A binder to this galectin from Bacillales faced a mixed chemical problem. The site was built largely of β-strands and placed aromatic and small nonpolar residues beside charged ones, so a partner had to cover hydrophobic surface while satisfying the polar groups around it. Every structure and binding outcome described here was computed, and none came from measurement.

The target sequence was: MTVQIGSGFMGAEDILTSTENTEIVPPTDEKWINVKFSFYKFSFKNYQDCHIVVNGSRQFREAGQGFTSNEVDPKIYSFKIEEPGIQYIWSAAY

The starting nanobody sequence was: ELQLVESGGGLVQAGGSLTVSCAASGRTISKYAMGWSRQAPGKERELVAGIASLGFTYYADSVKGRFTISRDNAKNTLYLQMNSLKPEDTAMYYCAAVEGKFKFFDNKHWFDYWGQGTQVTVSG

Computed backbone of the complex, before any changes:
């Protein structure tokens, strides 16, 4: 794996739809491949009820509840959506 | 299609403030992740600030605490307020936008749309 040198932000402005156990972090899309990320700022919105696993910690999210972390929270290196068919958007800084 | 036009650049004394604007037309900016990049002569273009949905903002370390990105969806305009300006901030400032999935590394930018740029020169 290539370690990313530098900083920036990334995410999706168009609504995405999950598949079973979709990994948002680490990102797997062609635009994002070959990088490791540790995000110090993260925003996520789910449009249906779902379970997310953030750095290995599972939690339930009601539709619209989302998830947010900022500079004072632990960095995020793993973020999954368990259910397929969940609409979502996300943004993060690294 | 989205068109971006920057304005508001100029000459300013070190320690001063300046706001640059990016007027968008053709599409509403609320659907895009947007950012400001800058390029000084002989240097690589660098991302200085970004904005996305859900109130998300990003700032490069070199400008954090001094620059503020914002947008006014009603005026379809992106802003960069620059305070405590330094000679090192001298550059051409570009507004940019991307829809869908986006990633902004260092000096590699996956923007779909760019403006022509506005020059900011900091003397002193």
């Amino acid at each position: 794996m290539t370690v990313q040198i530098g900083s920036g932000f990334m995410g999706a402005e168009d609504i995405l739809t999950s598949t079973e156990n979709t990994e948002i972090v680490p990102p797997t899309d062609e635009k994002w491949i070959n990088v490791k990320f540790s995000f110090y700022k993260f925003s996520f919105k789910n449009y249906q009820d779902c379970h997310i696993v953030v750095n290995g910690s599972r939690q339930f999210r009601e539709a619209g509840q989302g998830f947010t972390s900022n500079e004072v929270d632990p960095k995020i290196y793993s973020f999954k959506i368990e259910e397929p068919g969940i609409q979502y958007i996300w943004s993060a800084a690294y | 299609e989205l068109q971006l036009v920057e304005s508001g650049g100029g000459l300013v004394q070190a320690g001063g403030s300046l706001t640059v604007s990016c007027a968008a037309s053709g599409r509403t900016i609320s659907k895009y992740a947007m950012g400001w990049s800058r390029q000084a002569p002989g240097k690589e273009r660098e991302l200085v600030a970004g904005i996305a949905s859900l109130g998300f903002t990003y700032y490069a370390d070199s400008v954090k605490g001094r620059f503020t990105i914002s947008r006014d969806n009603a005026k379809n305009t992106l802003y960069l307020q620059m305070n405590s300006l330094k000679p090192e901030d001298t550059a051409m400032y570009y507004c940019a936008a991307v829809e869908g999935k986006f990633k902004f590394f260092d000096n590699k930018h996956w923007f779909d749309y760019w403006g022509q740029g506005t020059q900011v020169t900091v003397s002193g």

Residues are numbered sequentially along each chain, rather than by an antibody scheme, and all mutations were in the binder. At the start, its CDR2 loop lay against target Phe9, Lys41 and their neighbours, while CDR3 formed backbone hydrogen bonds along the target from Ser7 to Glu13.

## Candidate 1

Phe56→Trp with Phe102→Asn gave a large predicted decline from the starting design. In CDR2, Phe56 had covered target Phe9, Lys41 and Ser91 through Ala93; in CDR3, Phe102 had lain along target Phe9 through Glu13. The candidate could not be placed reliably, so its new contacts were unknown.

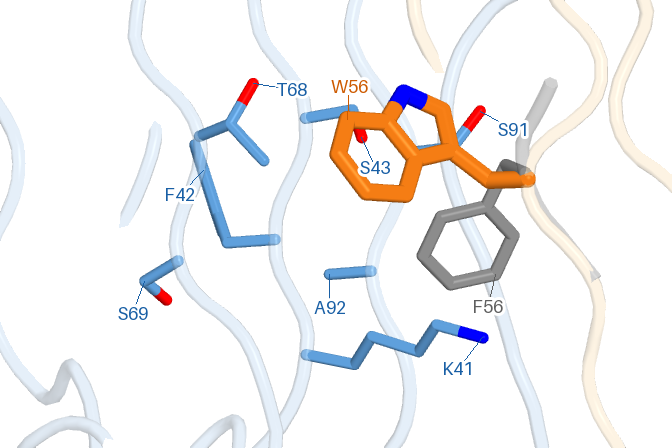
Phe56→Trp is overlaid on the earlier pose, with the old side chain gray, the new one orange, and target residues including Lys41 and Ser91 blue. In every panel, a dashed line is a polar contact in that particular model; the description keeps to bonds found in a majority of the models.

## Candidate 2

Once Ser53→Arg and Leu54→Tyr were introduced, the nanobody became a weaker predicted binder. Both new CDR2 side chains reached target Asp14, arginine through a salt bridge and tyrosine through a hydrogen bond. These gains apparently did not repay the loss of leucine's contacts with target Ser43 and Lys45 and of the backbone bond from binder Gly100 to target Glu13.

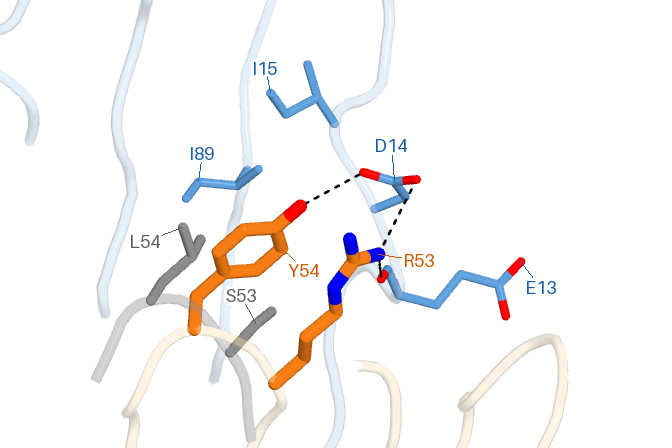
Ser53→Arg and Leu54→Tyr appear near target Glu13, Asp14 and Ile89, with the old binder overlaid on the new pose.

## Candidate 3

After Ala33→Leu and Trp110→Asp, the modelled interaction was about as strong as before. Leu33 in CDR1 added contact with target Met10, but Asp110 in CDR3 gave up tryptophan's contact with target Lys31, and hydrogen bonding to target Glu13 diminished. Gains and losses may have cancelled, and the starting design was retained.

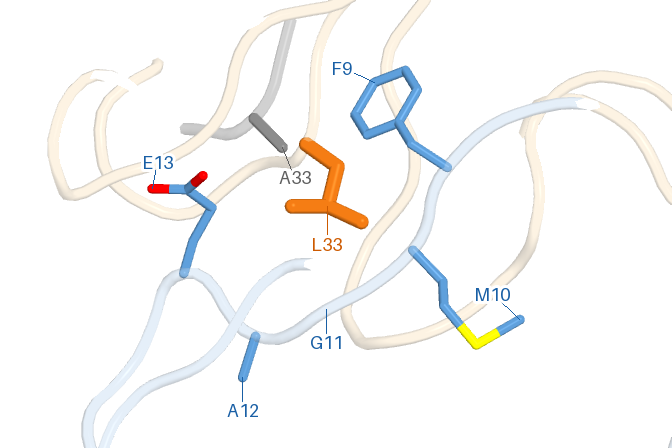
Ala33→Leu is shown beside target Met10 and Glu13.

## Candidate 4

The Tyr58→Asn, Asp106→Leu candidate was predicted to perform far worse than the best design so far. Tyr58 in CDR2 had rested against target Gly8 and Phe9 and hydrogen-bonded to target Ser7, whose backbone also paired with binder Asp106. No dependable complex emerged, perhaps because both loops were disturbed at the same spot.

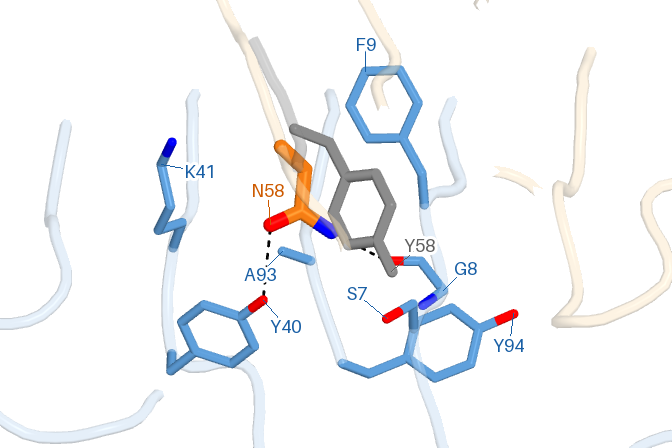
Tyr58→Asn is shown with target Ser7, Gly8 and Phe9.

## Candidate 5

Phe56→Ser with Phe102→Met hurt predicted binding severely, leaving the binder's position uncertain. Serine was probably too small to cover the patch around target Phe9, and methionine, although hydrophobic, lacked the flat ring that had lain along target Gly11 and Ala12.

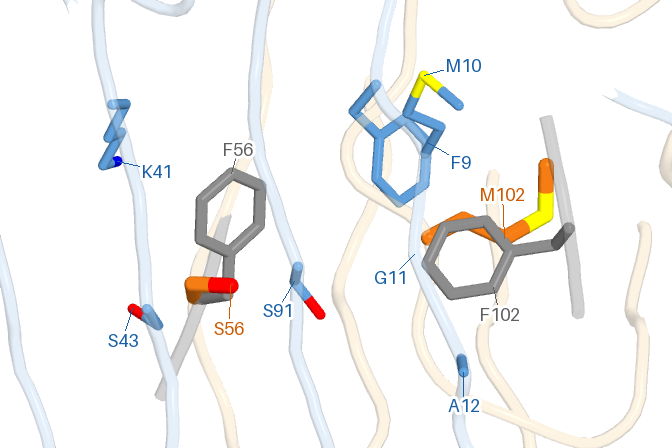
Phe56→Ser and Phe102→Met are overlaid on the earlier pose near target Phe9, Gly11 and Lys41.

## Candidate 6

Ala52→Gly and Phe56→Gly left the predicted hold on the target far looser. Ala52 had only grazed target Phe9, Glu13 and Ser91, so the missing ring was the likelier cause, although two glycines could also have made CDR2 too flexible. There was no trustworthy structure to settle the question.

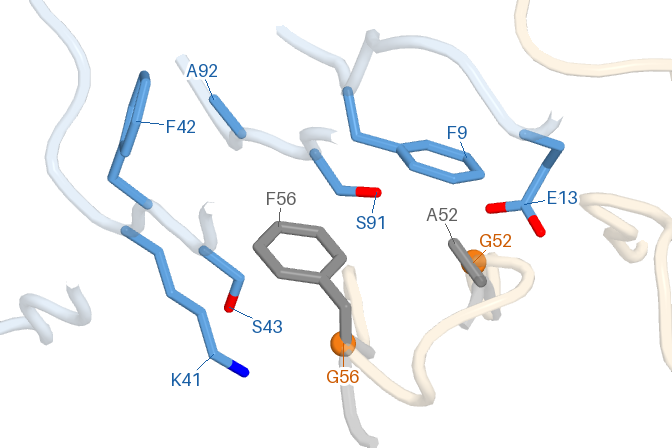
Ala52→Gly and Phe56→Gly are overlaid on the earlier pose near target Phe9 and Ser91.

## Candidate 7

Phe102→Val with Lys103→Ser brought a steep decline in computed affinity and no well-defined complex. Both CDR3 side chains became shorter, plausibly uncovering the target strand around Gly11 as well as target Met10 and Trp32, which the lysine had touched.

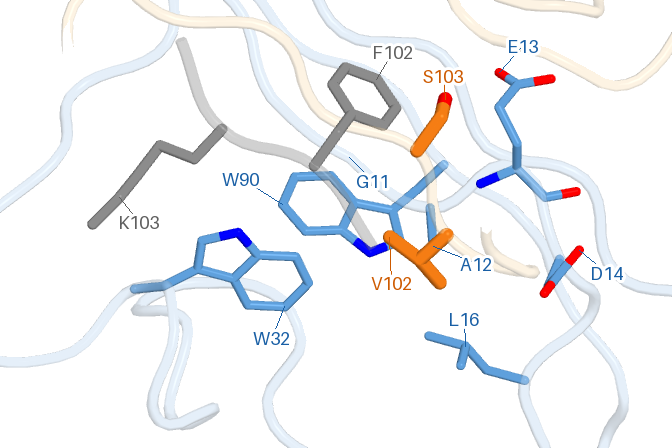
Phe102→Val and Lys103→Ser are overlaid on the earlier pose near target Gly11, Glu13 and Trp32.

## Candidate 8

With Gly50→Ala and Phe56→Arg, the nanobody became a far weaker predicted binder and could not be positioned with confidence. Gly50 in CDR2 had scarcely met target Phe9. Arg56 would have brought positive charge to a largely nonpolar patch beside target Lys41, a probable mismatch.

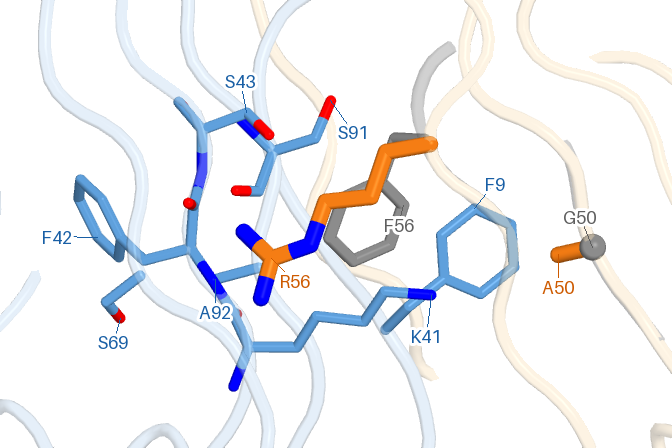
Gly50→Ala and Phe56→Arg are overlaid on the earlier pose near target Phe9 and Lys41.

## Candidate 9

Once Phe104→Trp and Trp110→Asp were made, the modelled interaction was strengthened. Trp104 in CDR3 kept its backbone hydrogen bonds to target Phe9 and Tyr94, though it no longer packed against Phe9. Asp110 formed a salt bridge with target Lys31. That charge pairing may have helped, but the same aspartate had made no lasting contact in candidate 3, so neither mutation earned sole credit. Both were carried forward.

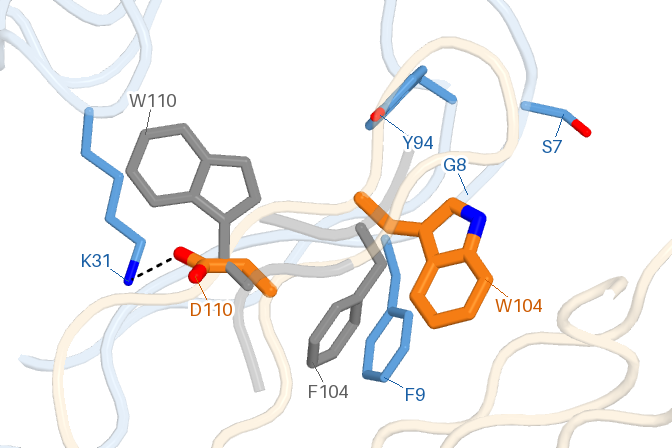
Phe104→Trp and Trp110→Asp are shown with target Phe9, Lys31 and Tyr94.

## Candidate 10

The Gly50→Leu, Phe56→Val candidate performed far worse in prediction than candidate 9. Leu50 reached target Phe9, but Val56 lost target Ser43 and Ala93, and binder Tyr58 lost its hydrogen bond to target Ser7. Aliphatic bulk at two positions seemingly could not replace one broad ring.

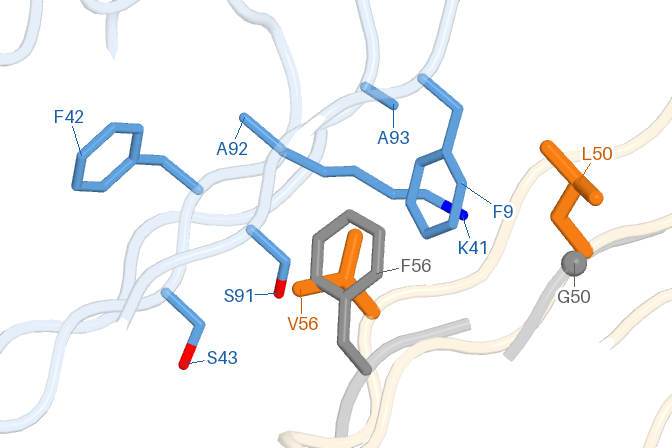
Gly50→Leu and Phe56→Val are shown with target Phe9, Ser43 and Ala93.

## Candidate 11

Phe102→Pro with the reversion Trp104→Phe hurt predicted binding. Proline has no amide hydrogen, consistent with the loss of the backbone bond to target Gly11, and it covered less of that strand. The restored Phe104 lay against target Ile5 and Trp32, without the backbone bonds this position had made to target Phe9 and Tyr94.

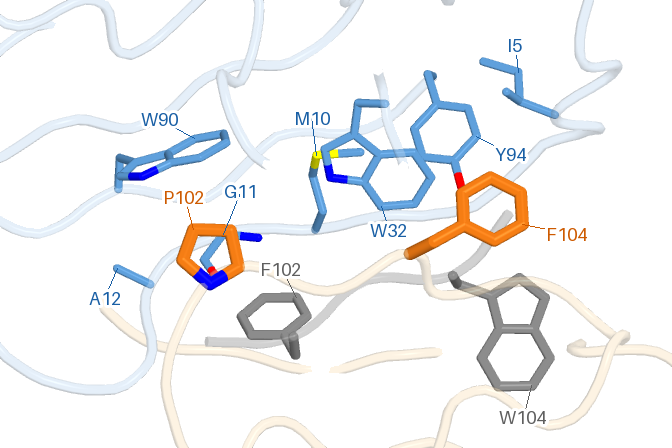
Phe102→Pro and Trp104→Phe are shown with target Ile5, Gly11 and Trp32.

## Candidate 12

Phe56→Gly and Asp106→Thr left the computed hold far looser, with no reliable placement. In the best design so far, Asp106 only brushed target Ile5 and Gly6, which suggested that removing the ring from between target Phe9 and Lys41 mattered more.

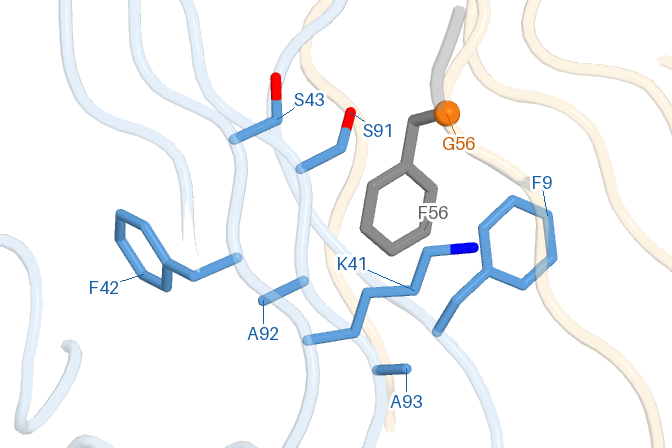
Phe56→Gly is overlaid on the earlier pose near target Phe9, Lys41 and Ala92.

## Candidate 13

Tyr58→Phe with Tyr59→Asp produced a decline in predicted affinity. Phe58 still covered target Gly8 and Phe9 but lacked the hydroxyl needed to hydrogen-bond with target Ser7. Position 59 remained marginal to target Tyr40, so its contacts revealed little about its share of the loss.

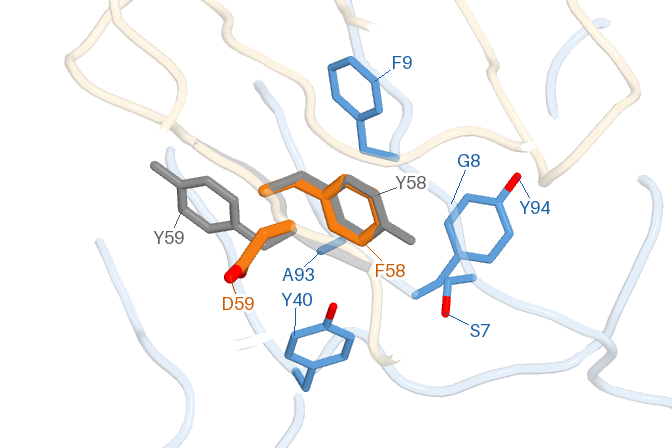
Tyr58→Phe and Tyr59→Asp are shown with target Ser7, Phe9 and Tyr40.

## Candidate 14

Once Gly100→Tyr and Trp104→Ile were introduced, the nanobody became a tighter predicted binder, and its pose shifted. Tyr100 exchanged glycine's backbone bond to target Glu13 for packing against Glu13 and Asp14 and a hydrogen bond to the latter. Ile104 left target Phe9 and Tyr94 for Gly11, Trp32 and Trp90, a setting suited to a hydrophobic side chain.

CDR3 changed register along the target: binder Phe105 took the former place of Phe102, and Asn107 took over backbone pairing with target Phe9. The binder's own Lys31 also gained a salt bridge to target Asp14. The benefit probably arose from this whole rearrangement, and both mutations were carried forward.

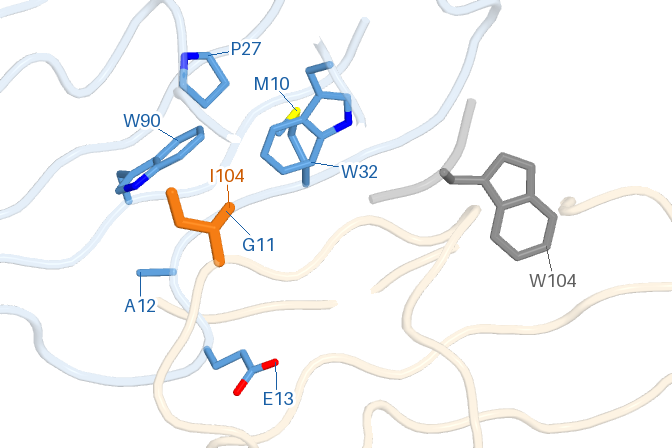
Trp104→Ile appears near target Gly11, Trp32 and Trp90, with the old binder overlaid on the new pose.

## Candidate 15

After Lys103→Arg and Asn107→Val, the modelled interaction was weaker than in candidate 14. The two positions kept their backbone pairing with target Glu13 and Phe9, respectively. Valine, however, could not reproduce asparagine's side-chain hydrogen bonds to target Phe9 and Tyr94, a likely cost, and Arg103 lost a further bond to Glu13.

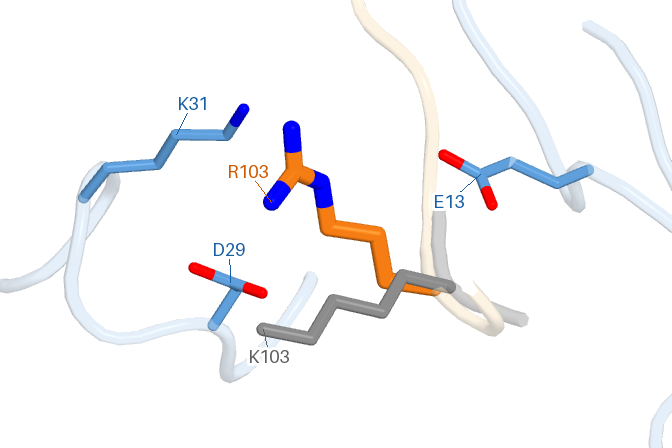
Lys103→Arg is shown with target Glu13, Asp29 and Lys31.

## Candidate 16

The Asn107→Pro, His109→Gly candidate was predicted to perform worse than the best design so far. Asn107 had bonded to target Phe9 and Tyr94, and His109 had leaned against target Lys31. Neither replacement kept a persistent contact, suggesting that this part of CDR3 had loosened.

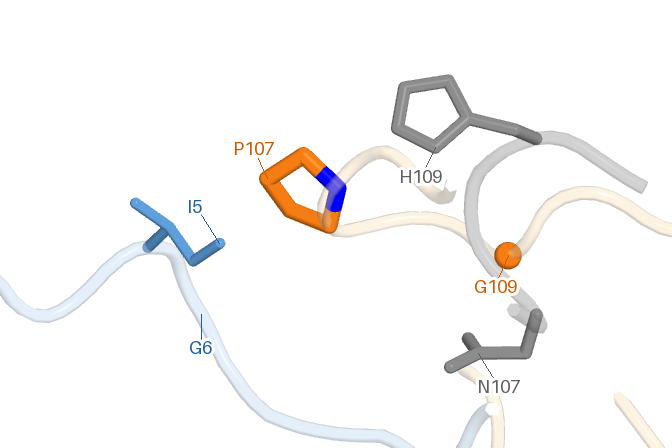
Asn107→Pro and His109→Gly appear with target Ile5 and Gly6, with the old binder overlaid on the new pose.

## Candidate 17

Ile51→Phe with Ala52→Gln greatly hurt predicted binding. Ala52 had sat against target Phe9, which Ile51 only skimmed. The larger side chains may have crowded this contact or distorted CDR2, but no credible complex was available to check.

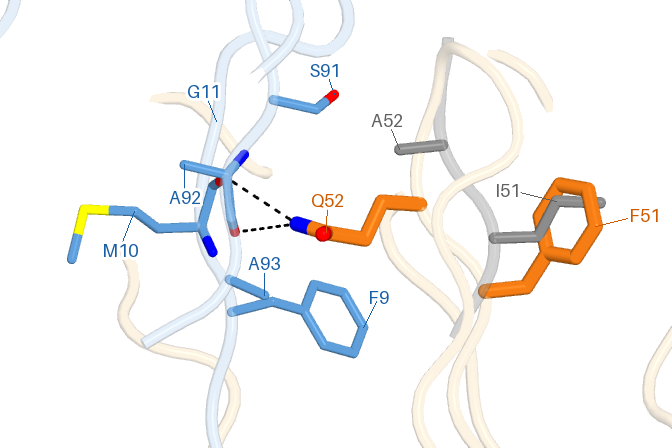
Ile51→Phe and Ala52→Gln are shown with target Phe9 and Ser91.

## Candidate 18

Tyr58→Phe and Asp106→Ser left the predicted hold far looser. Ser106 still touched target Trp32 but lost aspartate's hydrogen bond to it; binder Ile104 also lost that tryptophan, and the salt bridge to target Asp14 disappeared. Tyr58 had made no hydrogen bond to the target in this pose and Phe58 kept its packing, so position 106 was the likelier cause.

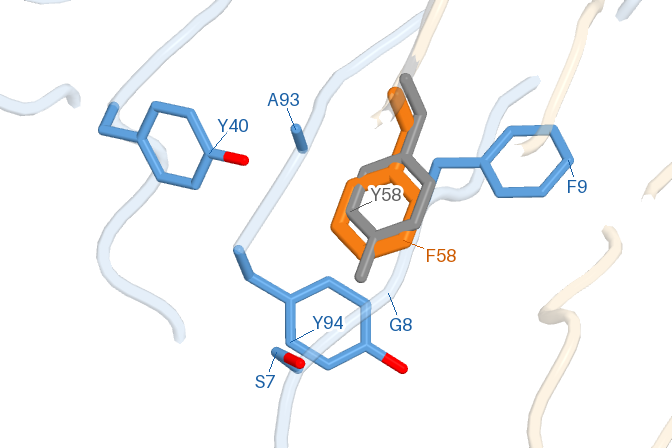
Tyr58→Phe is shown with target Ser7, Gly8 and Phe9.

## The final design

Candidate 14 was the best overall, differing from the start by Gly100→Tyr, Phe104→Ile and Trp110→Asp. It was predicted to bind far better than the starting design, although its interface was modelled with only moderate confidence.

Its sequence was: ELQLVESGGGLVQAGGSLTVSCAASGRTISKYAMGWSRQAPGKERELVAGIASLGFTYYADSVKGRFTISRDNAKNTLYLQMNSLKPEDTAMYYCAAVEYKFKIFDNKHDFDYWGQGTQVTVSG

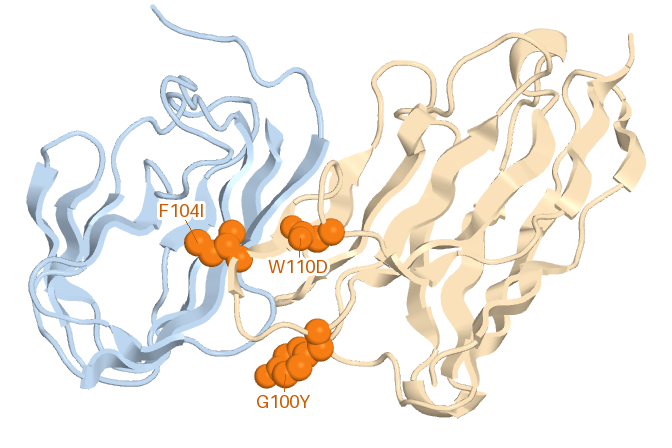
The final complex is shown with the target pale blue, the binder pale orange, and side chains that differ from the start as orange spheres.

Because mutations came in pairs, preferences at single positions remained inferences. In CDR2, the predictions favored phenylalanine at 56, spanning target Phe9, Lys41 and Ser91 through Ala93, supported by a small alanine at 52, leucine at 54 and tyrosine at 58. In CDR3, they favored backbone pairing with target Phe9, Gly11 and Glu13, with a phenylalanine over that strand, first at 102 and finally at 105. The final pose also drew on Tyr100 beside target Asp14, hydrophobic Ile104 against target Trp32 and Trp90, hydrogen-bonding side chains at 106 and 107, and acidic Asp110 opposite target Lys31.

The predictions disfavored every candidate that replaced Phe56, whether with a larger, smaller or charged residue. They also argued against added bulk at binder positions 50 through 54, proline where CDR3 paired with the target's backbone, and the loss of hydrogen bonds to target Trp32 and Tyr94.